Engineer: The starting design is a 125-residue nanobody, numbered sequentially along its chain, and the target is a PRD domain-containing protein from the Bacillus cereus group.

Target: MIQEKLVVLRDSNTIDESVYGYAQATISLLKNNNIIKEDDEADGFITHLAMATERQRKGEAVDPMDSLVAEQIELDPNAKQAKQQWAEIAELSPISFHENELNFLYLHIITLLSNR

Starting nanobody: DVQLVESGGGLVQPGGSLRLSCAASGRTFSLLGMGWFRQAPGKEREFVVAITPGGKTYDAVSLEGRFTISRDNAKNTVYLQINSLRPEDTAVYYCASILSLSSSSFATPLAYDYWGQGTLVTVSS

Co-folded model of the target and the binder:
């Protein structure tokens, strides 16, 4: 359950309060955009987003996505919508994301869109 | 949804070796990061090894390289090779999948999306 997971992540200091708030705002945005109806539909994406945002806060690097996987993202029929949705989500963020994070975020949003 | 089924567990002697398998179904396996965790009786689930879709690996430093992960995308299967087995390696071993893998997420069980039911490895003297 994503709400219980976010509480555990915050309470264990795996993510801080600002990252917790960003994750919650993103859930609300996805519901307002009719991308999801229930919070738990976005469990995987929101978990990834929270961890990625915390990486930026800590200055931690992430390796770039495998080039074959990145190529599959560009060919996905939901790729354009996923990038548009990401632009809205990124506007909510208190911190900028390293470019190596983007394809992973797109992949999660593509997965979310295709499960509808 | 992804379904994961572990196999290959059993009883082994100290110093021996064992190879575990994890068969994946449901989603395109080639896009998944995969990890192995273990849980000994009365202990929390602990990270063992993980592998990205492209084959980059992460491993628990405390396990001193005795655990090797590999993947076969044609068979939708990930493997765990366990060498120089010790009694403390006795645990249920779990396969898990994640859409992304990074230095801050690979060791965190809550970051993994799907889990198998586990396979028991018993190392007895």

How does it sit on the target?

Analyst: The prediction cannot place it reliably. All structures and outcomes here come from calculation, and none from laboratory measurement.

Engineer: The first replacement is F106D in the binder's CDR3, where the phenylalanine has no contacts we can trust. What happens?

Analyst: It is predicted to boost binding greatly, and this variant becomes the running best. The nanobody now settles into a defined pose, with D106 forming a salt bridge to R55 on a target helix. A carboxylate complements arginine's positive charge, which probably anchors the loop.

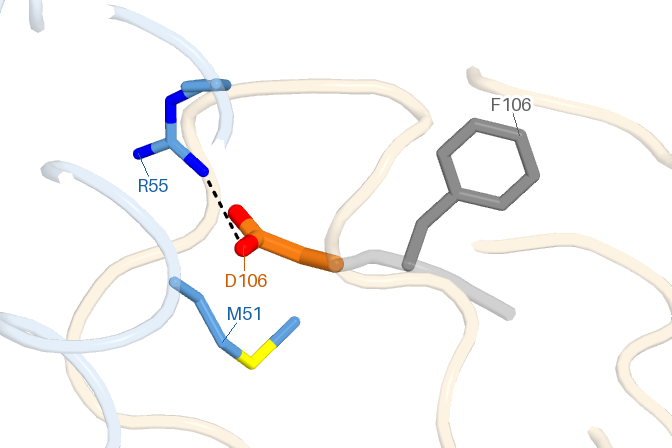
Close-up of F106D with target M51 and R55, showing the old side chain in gray, the new one in orange and the target's residues in blue. Dashes in these pictures mark polar contacts in a single prediction; a bond that most other predictions lack is treated as absent in the text.

Engineer: What about D106N, which puts an amide where that aspartate pairs with target R55?

Analyst: Predicted affinity falls steeply, so D106 stays. N106 makes no lasting contact. Binder S102 also loses its hydrogen bond to R55, while binder K56 stops packing against target D63 and binder Y58 loses its hydrogen bond there. Asparagine is nearly aspartate's size, so the charge seems to be what matters.

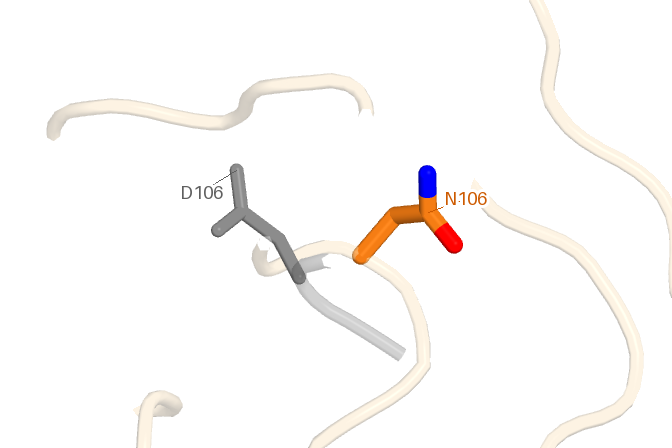
Close-up of D106N, with the old binder overlaid on the new pose.

Engineer: Binder S100 in CDR3 hydrogen-bonds to target H48 and H108 and rests against F104. How does S100N fare?

Analyst: It is computed to be strongly unfavorable, and the running best is unchanged. N100 touches target F104 and L107 but bonds to neither histidine. Binder S102 loses its backbone bond to target D63, and binder S103 comes away from R55. The longer amide probably cannot sit where the hydroxyl does, disturbing the loop.

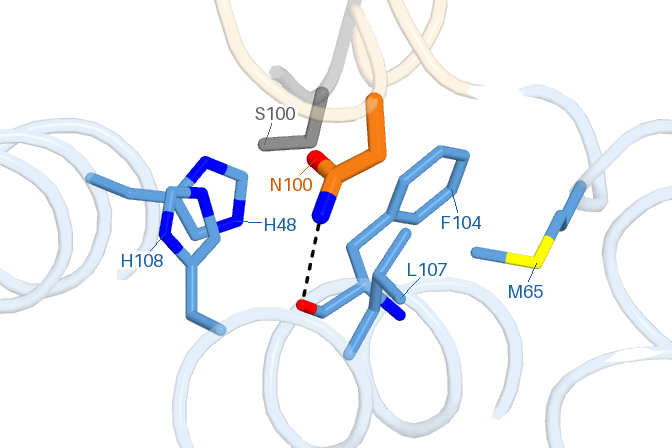
Close-up of S100N with target H48, F104, L107 and H108.

Engineer: Further along CDR3, S103 lies against target R55. What does S103E do?

Analyst: It is predicted to diminish binding severely, so the serine remains. The complex no longer has a dependable pose. An acid near arginine may sound attractive, but binder D106 already pairs with R55, and target D63 is nearby. Crowding or charge repulsion could be responsible, though no contacts are available to confirm either.

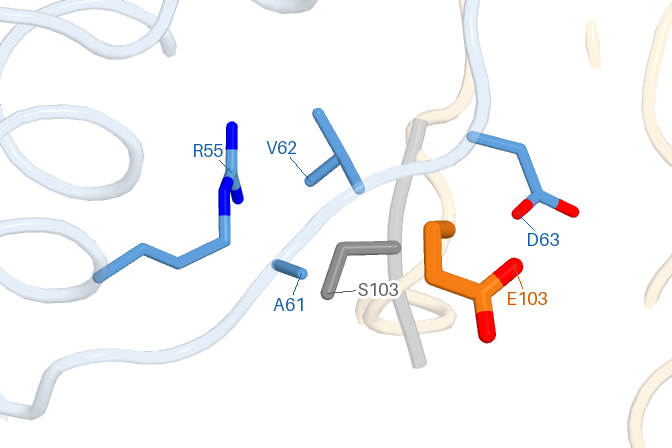
Close-up of S103E with target R55, A61, V62 and D63.

Engineer: In CDR2, the backbone of G54 hydrogen-bonds to D66 in a target loop. And with G54S?

Analyst: Predicted affinity falls, and the glycine is kept. S54 preserves the backbone bond and adds a hydrogen bond and packing with D66, while binder L31 gains contact with target L68. Those gains don't explain the result. Perhaps this turn prefers backbone angles that glycine adopts more easily.

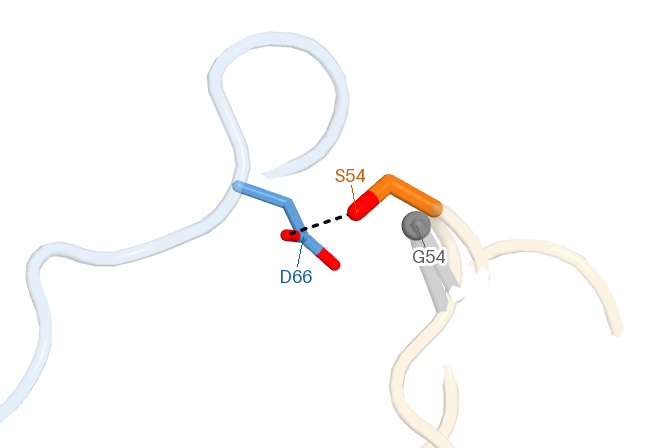
Close-up of G54S with target D66.

Engineer: Back at binder S100, with its bonds to target H48 and H108 and its contact with F104, what comes of S100T?

Analyst: This replacement is computed to be favorable and joins D106 in the running best. T100 keeps the histidine bonds and the F104 contact, and also nestles against target L107 and H108. Unlike asparagine, threonine retains the short hydroxyl, and its extra methyl likely fills a little space beside these helical residues.

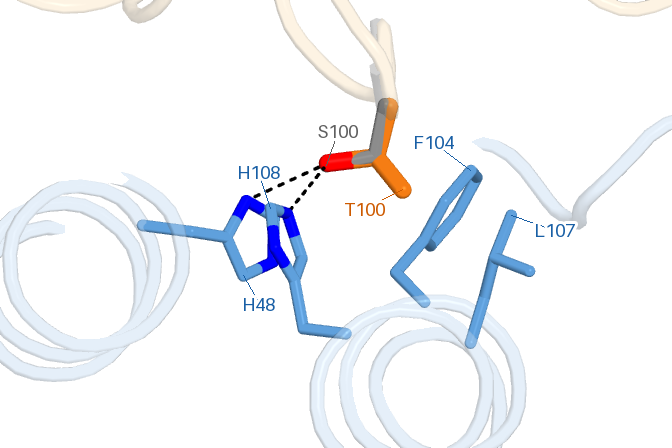
Close-up of S100T with target H48, F104, L107 and H108.

Engineer: P53 in CDR2 sits against target D66 and V69. What is the effect of P53Y?

Analyst: It is predicted to diminish binding, so the proline stays. Y53 touches only V69. Binder F29 gains contact with target Q72 and L107, and binder L32 with V69, but G54 loses its backbone bond to target D66 and T100 leaves target L107. Trading a rigid proline for a bulky ring may reshape the turn at a cost the new contacts don't repay.

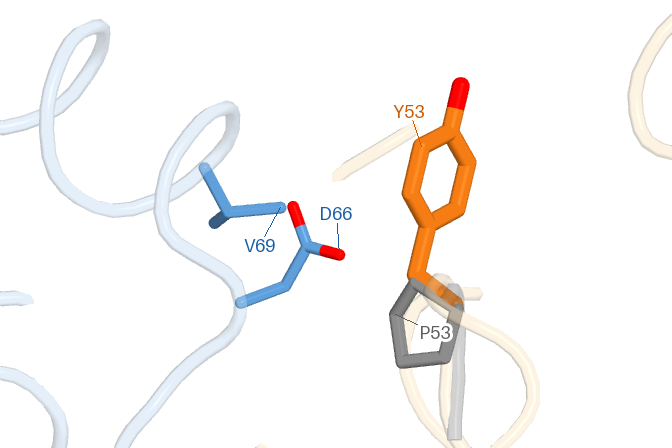
Close-up of P53Y with target D66 and V69.

Engineer: S102 in CDR3 hydrogen-bonds to target R55, touches F104 and makes a backbone-to-backbone bond with D63. How about S102H?

Analyst: That is computed to be unfavorable, and it is not carried forward. H102 retains those interactions, adds packing with target H48 and V62, and hydrogen-bonds to target E101. However, binder T100 loses contact with L107. The ring may be too large here, nudging the neighboring part of the loop out of place.

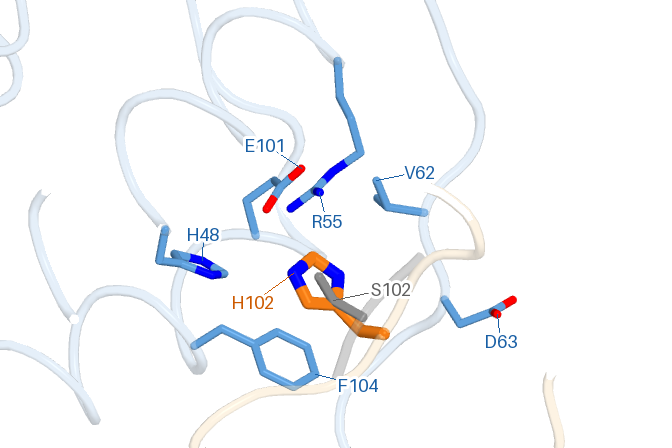
Close-up of S102H with target H48, R55, V62, D63, E101 and F104.

Engineer: Y58 in CDR2 hydrogen-bonds to target D63. What follows from Y58S?

Analyst: Predicted affinity falls sharply, and the running best keeps its tyrosine. S58 has no stable partner and the pose moves. Binder T100 gains packing with target H48 and binder L110 with target V8, but in CDR2, P53 leaves V69, G54 loses its bond to D66 and K56 stops packing against D63. Serine's hydroxyl presumably lacks the reach to hold this loop in position.

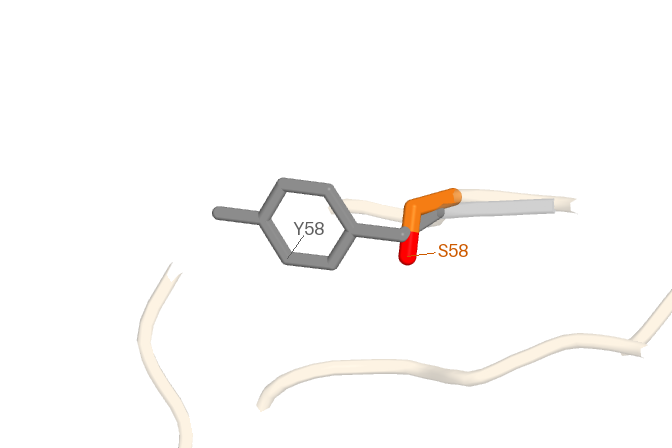
Close-up of Y58S, with the old binder overlaid on the new pose.

Engineer: Also in CDR2, T52 hydrogen-bonds to target D66. What does T52I give?

Analyst: It is computed to be highly unfavorable, so T52 remains. With isoleucine, the nanobody cannot be placed with any certainty. Both residues are beta-branched, but isoleucine is larger and has no hydroxyl, so it likely puts a nonpolar group where the carboxylate needs a donor.

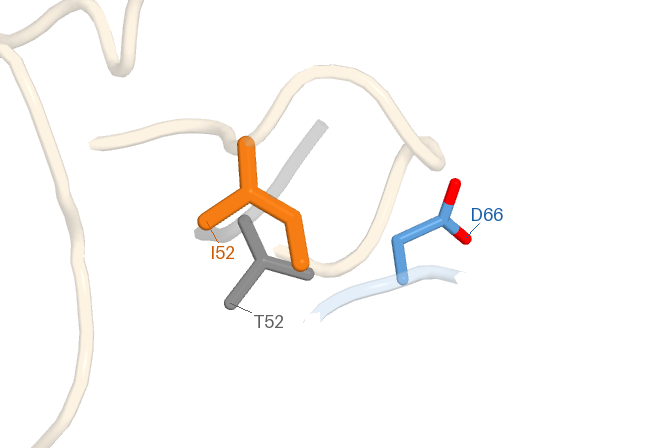
Close-up of T52I with target D66.

Engineer: K56 in CDR2 lies against target D63 and forms a salt bridge with it. What about K56G?

Analyst: Predicted affinity is essentially unchanged, and the running best stays as it is. G56 has no persistent target contact, so this salt bridge appears dispensable. It may be exposed enough for water to compensate, and D63 has other partners in binder Y58 and the backbone of S102.

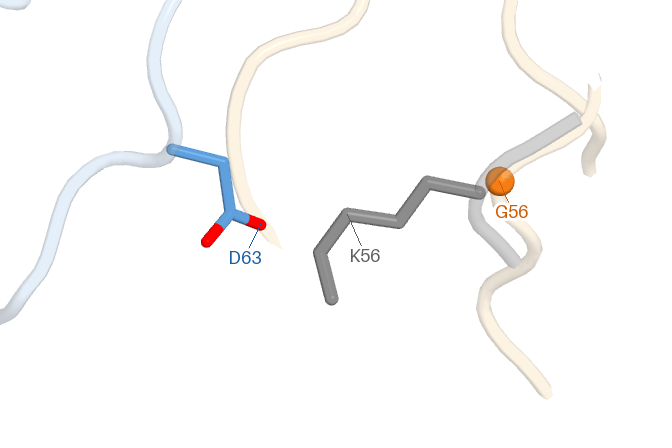
Close-up of K56G with target D63.

Engineer: Return to binder S102, which bonds to target R55 and the D63 backbone and touches F104. How does S102G compare?

Analyst: It is predicted to boost binding, and G102 enters the running best alongside T100 and D106. Only the backbone bond to D63 remains, so the contacts alone don't account for the gain. Taken with the histidine variant, this suggests a cramped spot where glycine lets the loop settle with less strain.

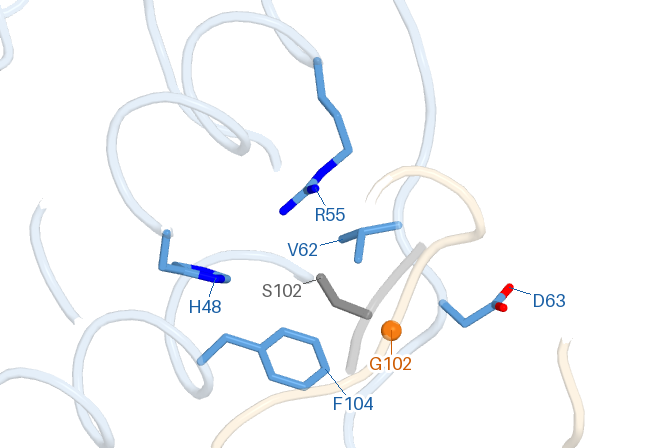
Close-up of S102G with target H48, R55, V62, D63 and F104.

Engineer: L99 in CDR3 rests on L107, H108 and T111 of a target helix. What happens with L99I?

Analyst: Predicted affinity falls a long way, so leucine is retained. I99 touches the same residues, which leaves the drop unexplained by contacts. Isoleucine branches closer to the backbone, and that could spoil the fit or the shape of the loop.

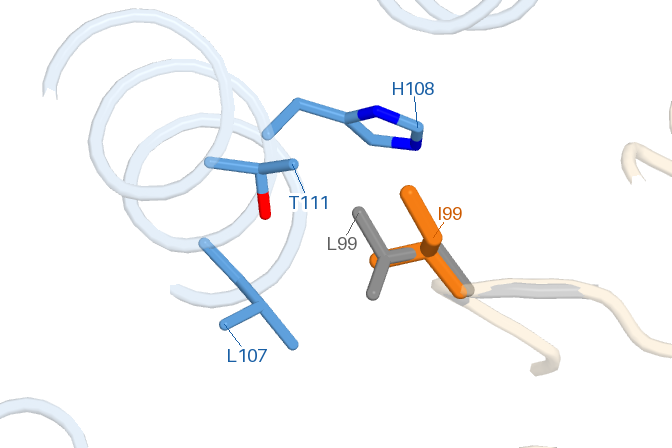
Close-up of L99I with target L107, H108 and T111.

Engineer: Binder K56 still has its packing and salt bridge with target D63. And with K56R?

Analyst: The replacement is computed to be about neutral, and K56 stays. R56 makes the same interactions with D63. Since glycine performs similarly too, this side chain seems to contribute little.

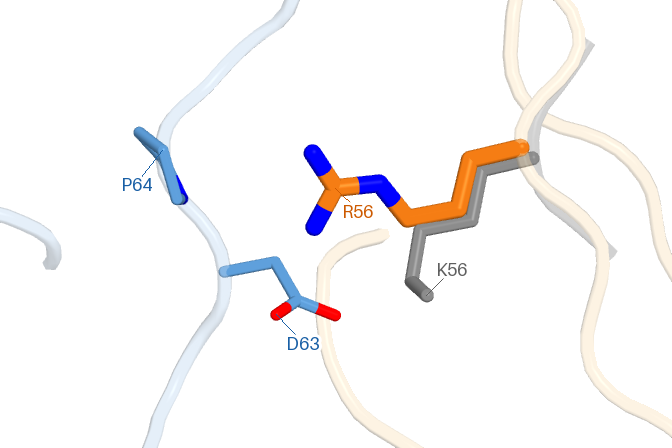
Close-up of K56R with target D63 and P64.

Engineer: L110 in CDR3 touches target K5 and L9, and its backbone hydrogen-bonds to K5. What does L110M do?

Analyst: It leaves predicted binding about level and is not adopted. M110 keeps those contacts and also reaches target V8. This helical patch apparently accepts either hydrophobic side chain, and the backbone bond needs no particular one.

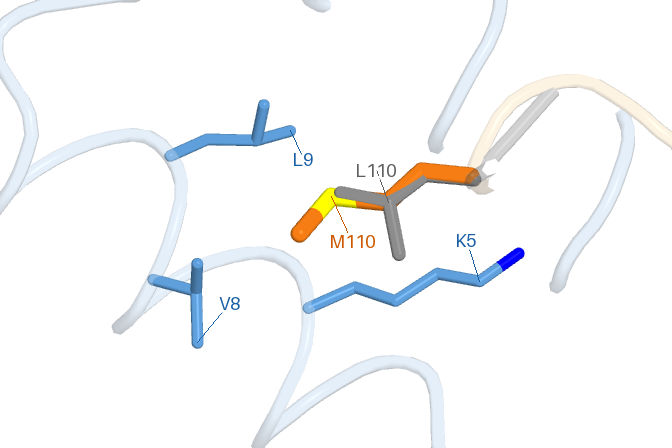
Close-up of L110M with target K5, V8 and L9.

Engineer: Which design is best overall?

Analyst: The one combining F106D, S100T and S102G. It has a confidently modelled interface and is predicted to bind far better than the start.

Final nanobody: DVQLVESGGGLVQPGGSLRLSCAASGRTFSLLGMGWFRQAPGKEREFVVAITPGGKTYDAVSLEGRFTISRDNAKNTVYLQINSLRPEDTAVYYCASILTLGSSSDATPLAYDYWGQGTLVTVSS

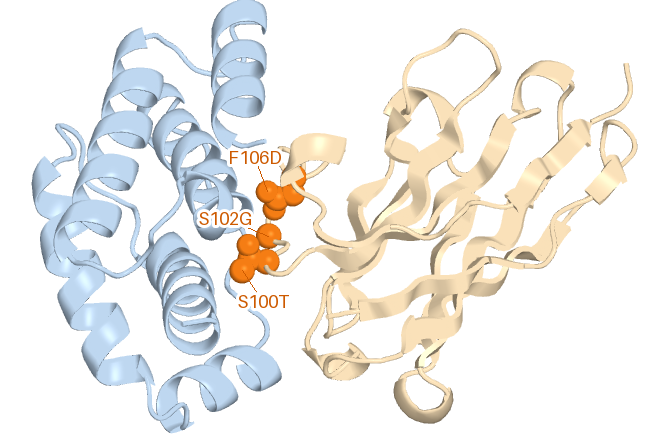
The whole final complex, with the target in pale blue, the binder in pale orange and the side chains that differ from the start as orange spheres.

Engineer: So what does this target want from a binder?

Analyst: In CDR3, the predictions favor a negative charge at binder position 106 for target R55, which binder S103 and S105 also contact. They favor threonine at 100 for target H48 and H108, leucine at 99 against the helix bearing L107 and T111, and glycine at 102, whose backbone pairs with D63.

In CDR2, they favor the hydroxyls of T52 and Y58 for target D66 and D63, with P53 and G54 kept in the turn. Binder positions 56 and 110 tolerate the replacements tried. Binder L31 against target L68, V69 and Q72, and binder T108 and A111 against target M51, complete the modelled interface, though their importance is untested.

The predictions argue against neutralizing position 106, adding an acid at 103, losing the hydroxyl at 52 or 100, shortening 58, using isoleucine at 99, or enlarging 53, 54 or 102. On this surface, extra contacts alone do not reliably raise predicted affinity.